# Design review: a nanobody against Cro protein

Target, Cro protein: MSYGLEWQPQGVRNTLATNNIETVAELARFLGVGSSTVYDAFDRNWAGRATPTLIDAMCQKFGIPMSQIVVEPMTKARPKQIRARRAVTVV

Starting nanobody (numbered sequentially, like the target): QVQLVESGGGLVQSGDSLRLSCTASGRTSDIDIMGWYRQAPGKRRELVADIRDDGKPKYADSVKGRFTISRDNTKDTVYLQMNSLKPEDTAVYYCNAENVLPEVDYWGKGTQVTVSS

A model of the two together, with the target as the first chain:
Amino acid sequence: MSYGLEWQPQGVRNTLATNNIETVAELARFLGVGSSTVYDAFDRNWAGRATPTLIDAMCQKFGIPMSQIVVEPMTKARPKQIRARRAVTVV
Amino acid sequence: QVQLVESGGGLVQSGDSLRLSCTASGRTSDIDIMGWYRQAPGKRRELVADIRDDGKPKYADSVKGRFTISRDNTKDTVYLQMNSLKPEDTAVYYCNAENVLPEVDYWGKGTQVTVSS
Repeated sequence: MSYGLEWQPQGVRNTLATNNIETVAELARFLGVGSSTVYDAFDRNWAGRATPTLIDAMCQKFGIPMSQIVVEPMTKARPKQIRARRAVTVV
Repeated sequence: QVQLVESGGGLVQSGDSLRLSCTASGRTSDIDIMGWYRQAPGKRRELVADIRDDGKPKYADSVKGRFTISRDNTKDTVYLQMNSLKPEDTAVYYCNAENVLPEVDYWGKGTQVTVSS
């Protein structure tokens, strides 16, 4: 079992929608972090990792518990070395 | 809903240049990432280049040094300058606009680029 945290995508989406945040620039400004930090965390297939710094900023600024935006270790569906999601639909 | 309109494709000879343009219109004024993908017959669609709203570009290895991506956020337009074109650059080039949060992708209809030897 890996000890790394992964995003809970629907929790993150709901938090951003509730706070009317629609872009990387808006989120970065709201959290007081660099745009690269936001881009690295939330790539199109959620393969980015939830870092302690970013989790702390989100919990602090949105006033939410960590469990709303990250997956608890016991609920992980996959080993960390397997990336099953596809981010791009071929047309 | 964002609509993407490409222009600038065509038939050229090896060594020539082309410039592709793509303008976004619709209800979204801010777009995180704009860029270009291409698909040759029988091949997977592949990233050519994209550029973040802060101006940071990313290129496929096969086009580095030959292609340059740029973006004008005031016009919601992305450009791809394609220099030193090769026959292997022949493909349909698709404009892409993406927001990371929420995850939204928009695709143009594509423009054909054909490079004859």

None of these binders has been made or assayed, so every structure and binding effect here is a prediction.

## The CDR loops around target Y39 and E22

The first variant puts I33W into the starting nanobody, and predicted affinity decreases. In CDR1, I33 rests against target Y39, whereas the tryptophan lies against target R44 and the pose shifts. Binder D50 and R52 gain salt bridges, but binder D32 loses its hold on target V24 and changes how it bonds to Y39. The large ring seems to pull CDR1 out of place. The starting design remains the parent, the best so far and the base for further edits.

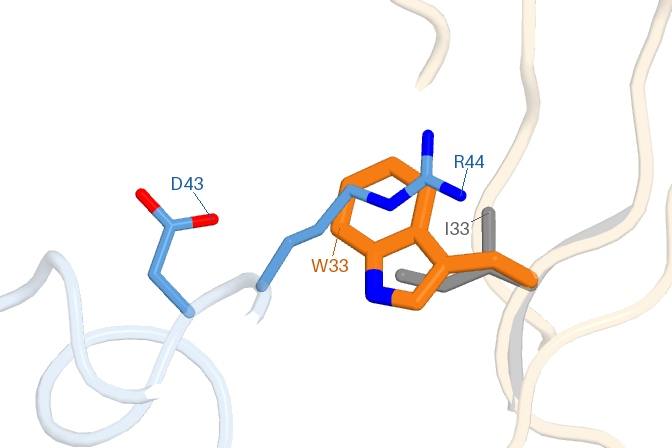
I33W near target D43 and R44, with the old binder laid onto the new pose, the old side chain gray, the new one orange and target residues blue. In every panel, a dashed line is a polar contact in that particular model; the description keeps to bonds found in a majority of the models.

With D54Y and E103Q together, the modelled interaction gets much weaker. In the parent, CDR2 residue D54 only grazes target S35, while CDR3 residue E103 forms a salt bridge with target R13 and both touches and hydrogen-bonds to target W46. The variant has no reliable pose, so its contacts cannot be read, and neither edit can be singled out.

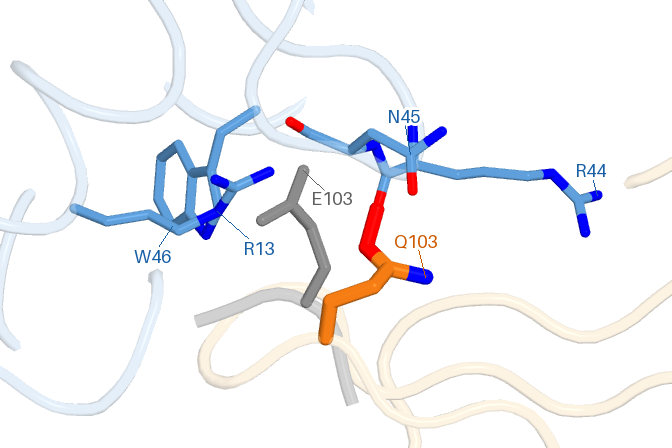
E103Q with target R13, R44, N45 and W46.

P102L increases predicted affinity. Both proline and leucine at this CDR3 position lie against target E22, but the pose shifts and neighbouring binder L101 trades target W46 for E22, T23 and V24. Releasing proline's backbone constraint may let the loop settle more closely on the target. This variant becomes the parent.

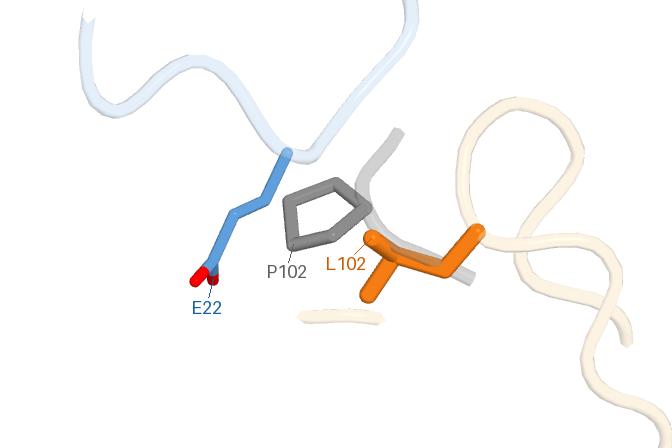
P102L beside target E22.

Predicted affinity decreases sharply with R52D. The CDR2 arginine hydrogen-bonds to target S36 and lies along target Y39. Aspartate still touches Y39 in a shifted pose, but the bond to S36 is gone. Shorter reach and reversed charge, not far from target D40, could both contribute.

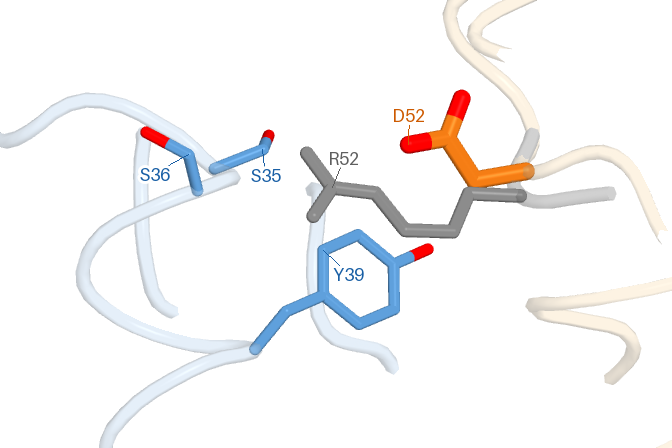
R52D with target S35, S36 and Y39.

D32R makes the modelled interaction far weaker. In CDR1, D32 fits against target V24 and Y39, hydrogen-bonding to the V24 backbone through its side chain and to Y39 through its own backbone. No dependable pose emerges with arginine. A long, positive hydrogen-bond donor probably cannot stand in for a short acceptor held against the target's main chain.

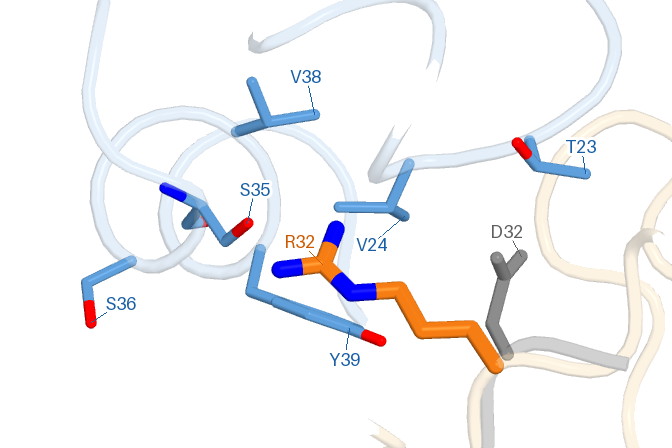
D32R laid onto the parent's pose, near target T23, V24, S36 and Y39.

## The CDR3 flank and the charged rim

L102K leaves predicted affinity about the same. Lysine keeps leucine's contact with target E22 and adds a salt bridge to it as the pose shifts. An ion pair at the edge of an interface may barely repay the cost of displacing water from its charges. The parent keeps L102.

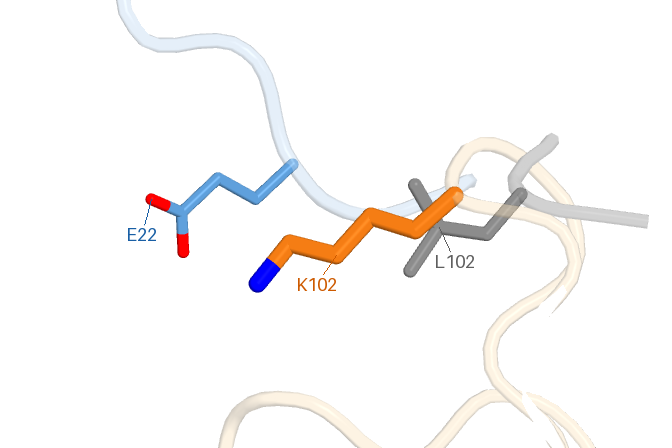
L102K beside target E22.

The pair E103W and V104Y has little effect on the strength of the modelled interaction. Binder position 103 gives up its salt bridge with target R13 and instead sets a ring against target P9, W46 and R83, while position 104 makes no lasting contact either way. Binder V100 gains a backbone hydrogen bond to W46, and binder L101 loses touch with target E22. These changes may cancel, and neither edit is kept.

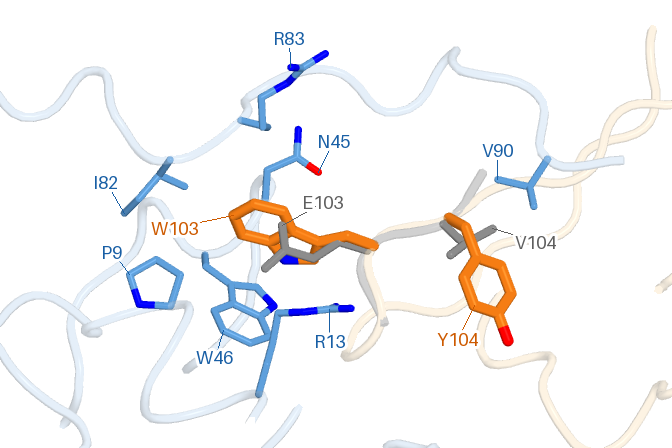
E103W and V104Y, with target residues including P9, R13, W46 and R83.

Predicted affinity holds steady with L102E. The contact with target E22 gives way to hydrogen bonds from the glutamate's backbone to target R13 and R86, and binder D105 picks up target R85 and V88. Since leucine, lysine and glutamate fare alike, neither charge nor hydrophobicity appears decisive at binder position 102. Leucine stays.

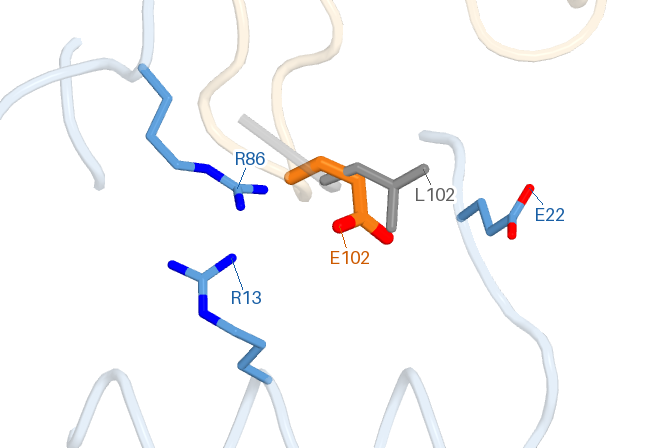
L102E with target R13, E22 and R86.

After R27S, the modelled interaction is about as strong as before. This CDR1 arginine forms a salt bridge with target E22, and serine makes no consistent contact in its place. As with L102K, pairing a charge with E22 seems to be worth little. The edit is not carried forward.

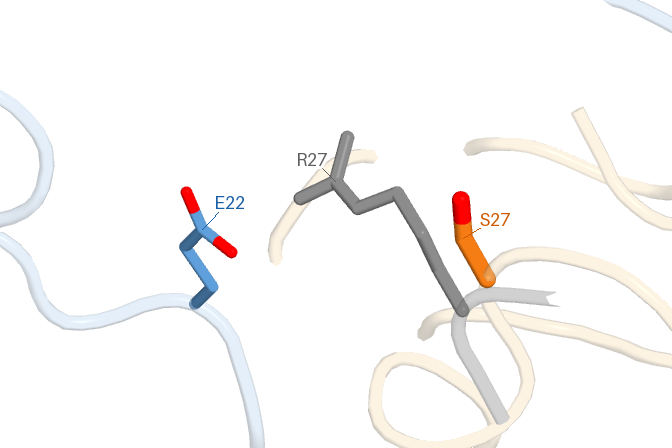
R27S near target E22.

D105L brings no appreciable change in predicted affinity. The aspartate, near the end of CDR3, pairs with target R44, while leucine finds no stable partner and the pose shifts. This salt bridge also looks dispensable, though the parent retains D105.

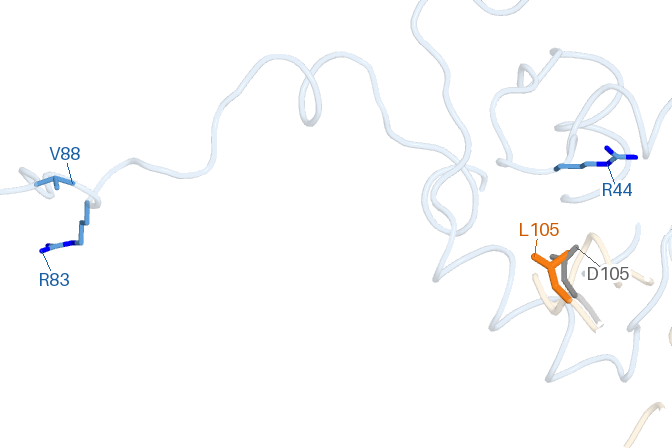
D105L with target R44, R83 and V88.

## The surface around target Y39, F42 and W46

Combining V100I with E103Q makes the modelled interaction stronger. In CDR3, I100 keeps valine's contacts with target V24 and Y39, reaches target F42 and gains a backbone hydrogen bond to target W46. Binder Q103 rests on W46 instead of forming a salt bridge with target R13. Fuller coverage of this hydrophobic surface is a plausible cause, but the credit cannot be divided. Both edits enter the parent. The tolerance of Q103 here casts suspicion on D54Y in the earlier pair, although the backgrounds differ.

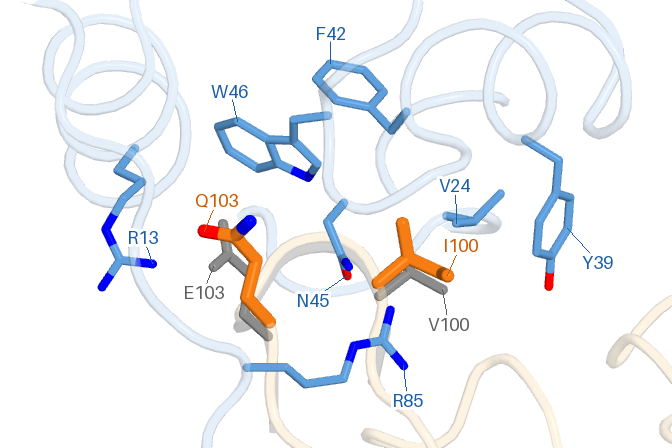
V100I and E103Q among target R13, V24, Y39, F42 and W46.

With L102I, predicted affinity decreases. Leucine only brushes target E22 in this parent, and isoleucine is similarly loose against E22 and R13. Elsewhere, binder I100 loses target F42 and binder R52 loses its bond to target S36, although binder Q103 gains one to the target R44 backbone. Branching next to the main chain may restrict the loop in a way that leucine, lysine and glutamate do not.

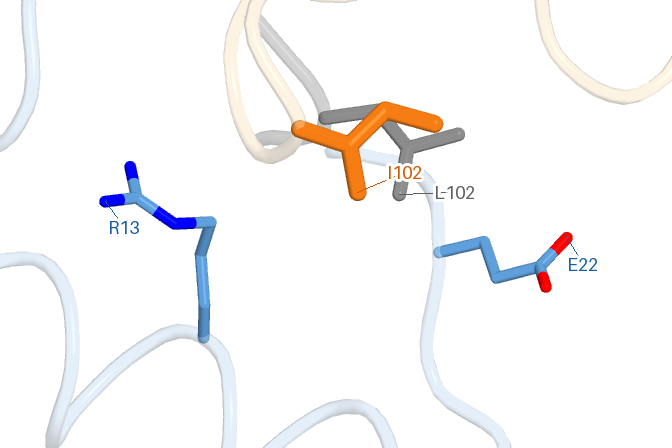
L102I with target R13 and E22.

D53G leaves the modelled interaction at much the same strength. The CDR2 aspartate hydrogen-bonds to target Y39, and glycine does so through its backbone. Binder D32 and I33 stop packing against Y39, but binder D54 takes up contact there and I33 moves to target R44. Binder R52 exchanges target S36 for a salt bridge with D40. The rearrangement appears to break even, and D53 stays.

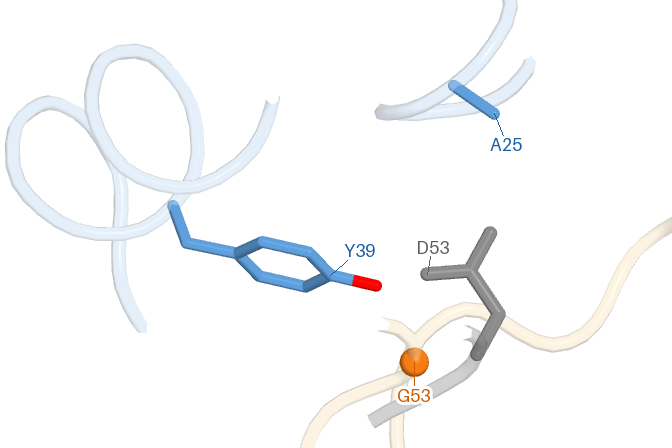
D53G near target A25 and Y39.

Tried again on the current parent, D105L leaves predicted affinity essentially unchanged. This time neither side chain holds a steady contact with the target, which fits a minor role for the position. A hydrogen bond appears between binder Q103 and target N45 without evident benefit, and the edit is set aside.

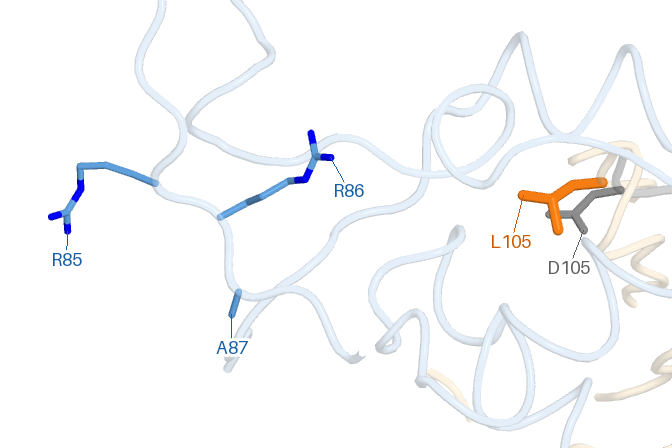
D105L with target R85, R86 and A87.

The modelled interaction gets weaker with Q103G. Glutamine lies against target W46, whereas glycine only skims target R13. Glutamate, glutamine and tryptophan have all been accommodated at this CDR3 position, so the need may be for a side chain large enough to reach the target. Glycine's added flexibility could also carry a cost.

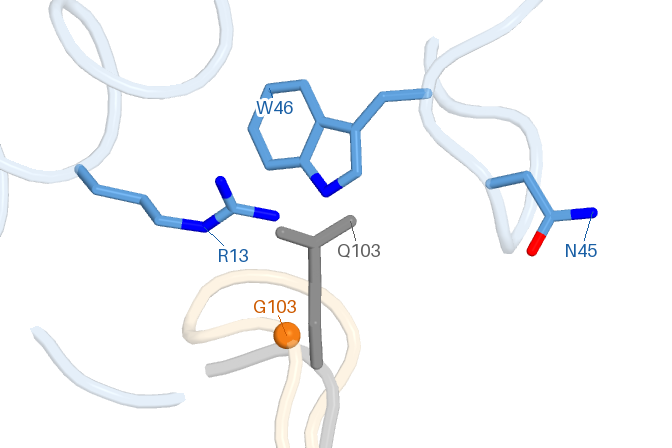
Q103G with target R13, N45 and W46.

When D53F and L101N are made together, predicted affinity decreases steeply. In CDR3, L101 nestles among target L16, E22, T23, V24, L27 and F42. Asparagine instead touches target I21 and E22 and bonds to the A17 backbone. Binder F53 keeps a bond to target Y39 through its main chain. The pose shifts, with binder I33 losing Y39, binder I100 losing its bond to target W46, and binder R52 trading target S36 for D40. A polar amide in leucine's hydrophobic site is the likelier problem, given that position 53 tolerates glycine, but the bulk of phenylalanine cannot be excluded.

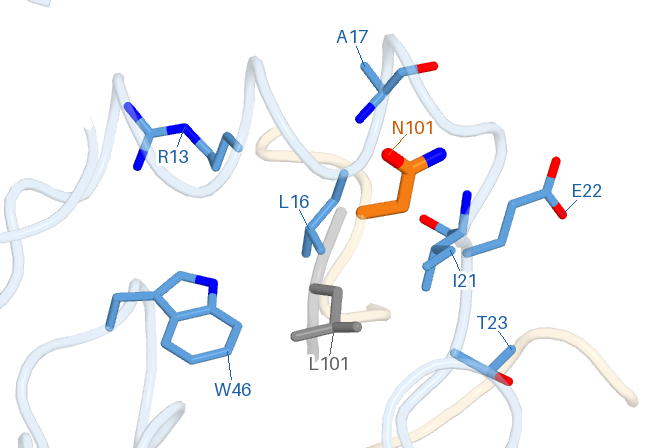
L101N with target L16, A17, I21, E22 and T23.

## The target's E22 to V24 segment

Predicted affinity increases with D30L. In the parent, this CDR1 aspartate sits close to the like charge of target E22, and leucine packs against that same residue. The edit probably relieves repulsion while offering a nonpolar surface to the glutamate's carbon chain. Binder Q103 also gains a hydrogen bond to target N45. This variant is the new parent.

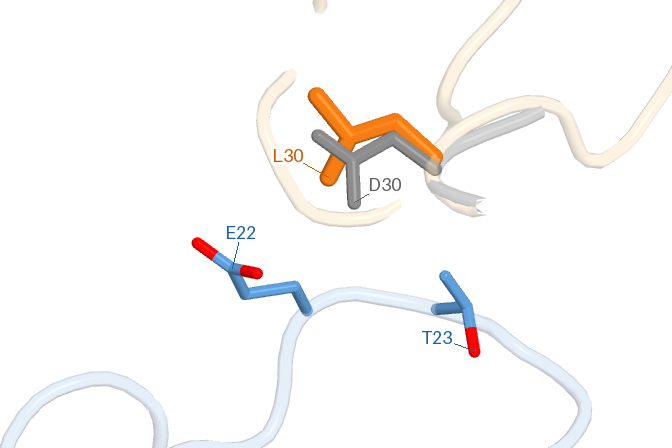
D30L beside target E22 and T23.

N99D makes the modelled interaction much weaker. The CDR3 asparagine hydrogen-bonds to the backbone of target E22, while aspartate hardly meets that residue. The two side chains are nearly the same shape, but only the amide can donate a hydrogen bond to a backbone carbonyl. Losing that donor and placing a negative charge near E22 probably both count.

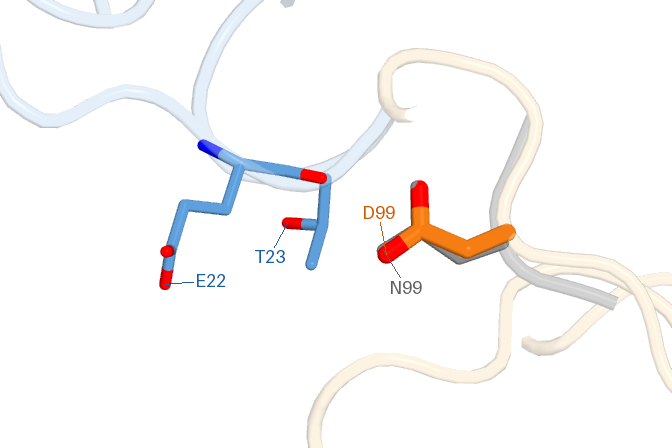
N99D beside target E22 and T23.

A variant carrying D32L and L102G shows a large decrease in predicted affinity. The nanobody adopts a different pose, where L32 touches target V24, Y39 and F42 but makes neither of aspartate's hydrogen bonds. Binder position 102 goes from a glancing contact with target E22 to one with R13. The lost bonds offer an explanation consistent with D32R, although glycine may also loosen CDR3, and the effects are not separated.

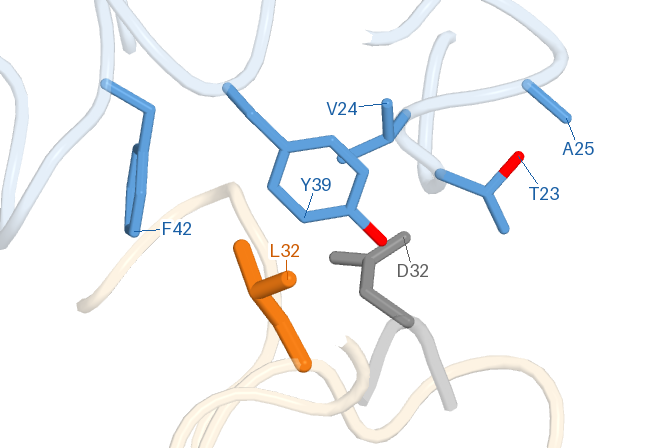
D32L with target T23, V24, A25, Y39 and F42.

## The interface as a whole

The best design carries D30L, V100I, P102L and E103Q. Its modelled interaction is much stronger than the starting nanobody's, and its interface is predicted with confidence.

Final sequence: QVQLVESGGGLVQSGDSLRLSCTASGRTSLIDIMGWYRQAPGKRRELVADIRDDGKPKYADSVKGRFTISRDNTKDTVYLQMNSLKPEDTAVYYCNAENILLQVDYWGKGTQVTVSS

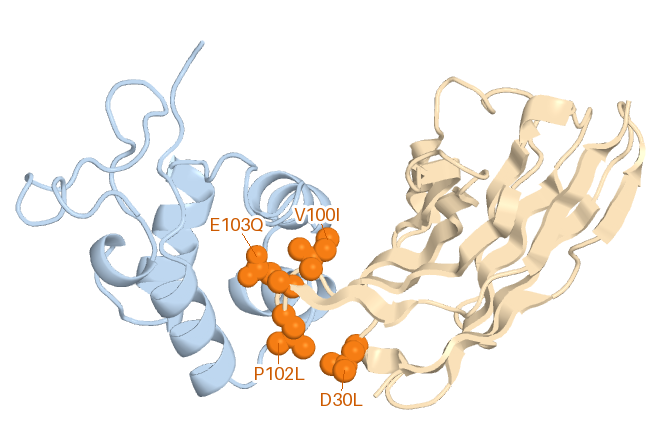
The final complex, with the target pale blue, the binder pale orange and side chains that differ from the start as orange spheres.

The predictions favor a hydrophobic CDR3 tip surrounded by well-placed hydrogen bonds. Binder I100 covers target V24, Y39 and F42, and binder L101 reaches target L16, L27 and F42. Aliphatic side chains appear to suit both positions, though each is changed only alongside another edit.

The polar binder residues to preserve are D32, a short acceptor for the target V24 backbone; N99, a neutral donor for the target E22 backbone; and R52, a long positive side chain by target S36 and Y39. A single charge-changing edit at any of them greatly decreases predicted affinity.

Around these, the models prefer leucine to aspartate at binder position 30 and isoleucine to tryptophan at 33. Position 102 accepts leucine, lysine or glutamate but does less well with proline or isoleucine, and position 103 is better with glutamine against target W46 than with glycine. Salt bridges from binder positions 27, 102 and 105 add little predicted affinity. The predictions therefore favor keeping acids away from binder positions 30 and 99, and preserving the hydrogen bonds to the target's backbone ahead of adding bulk or charge pairs at the rim.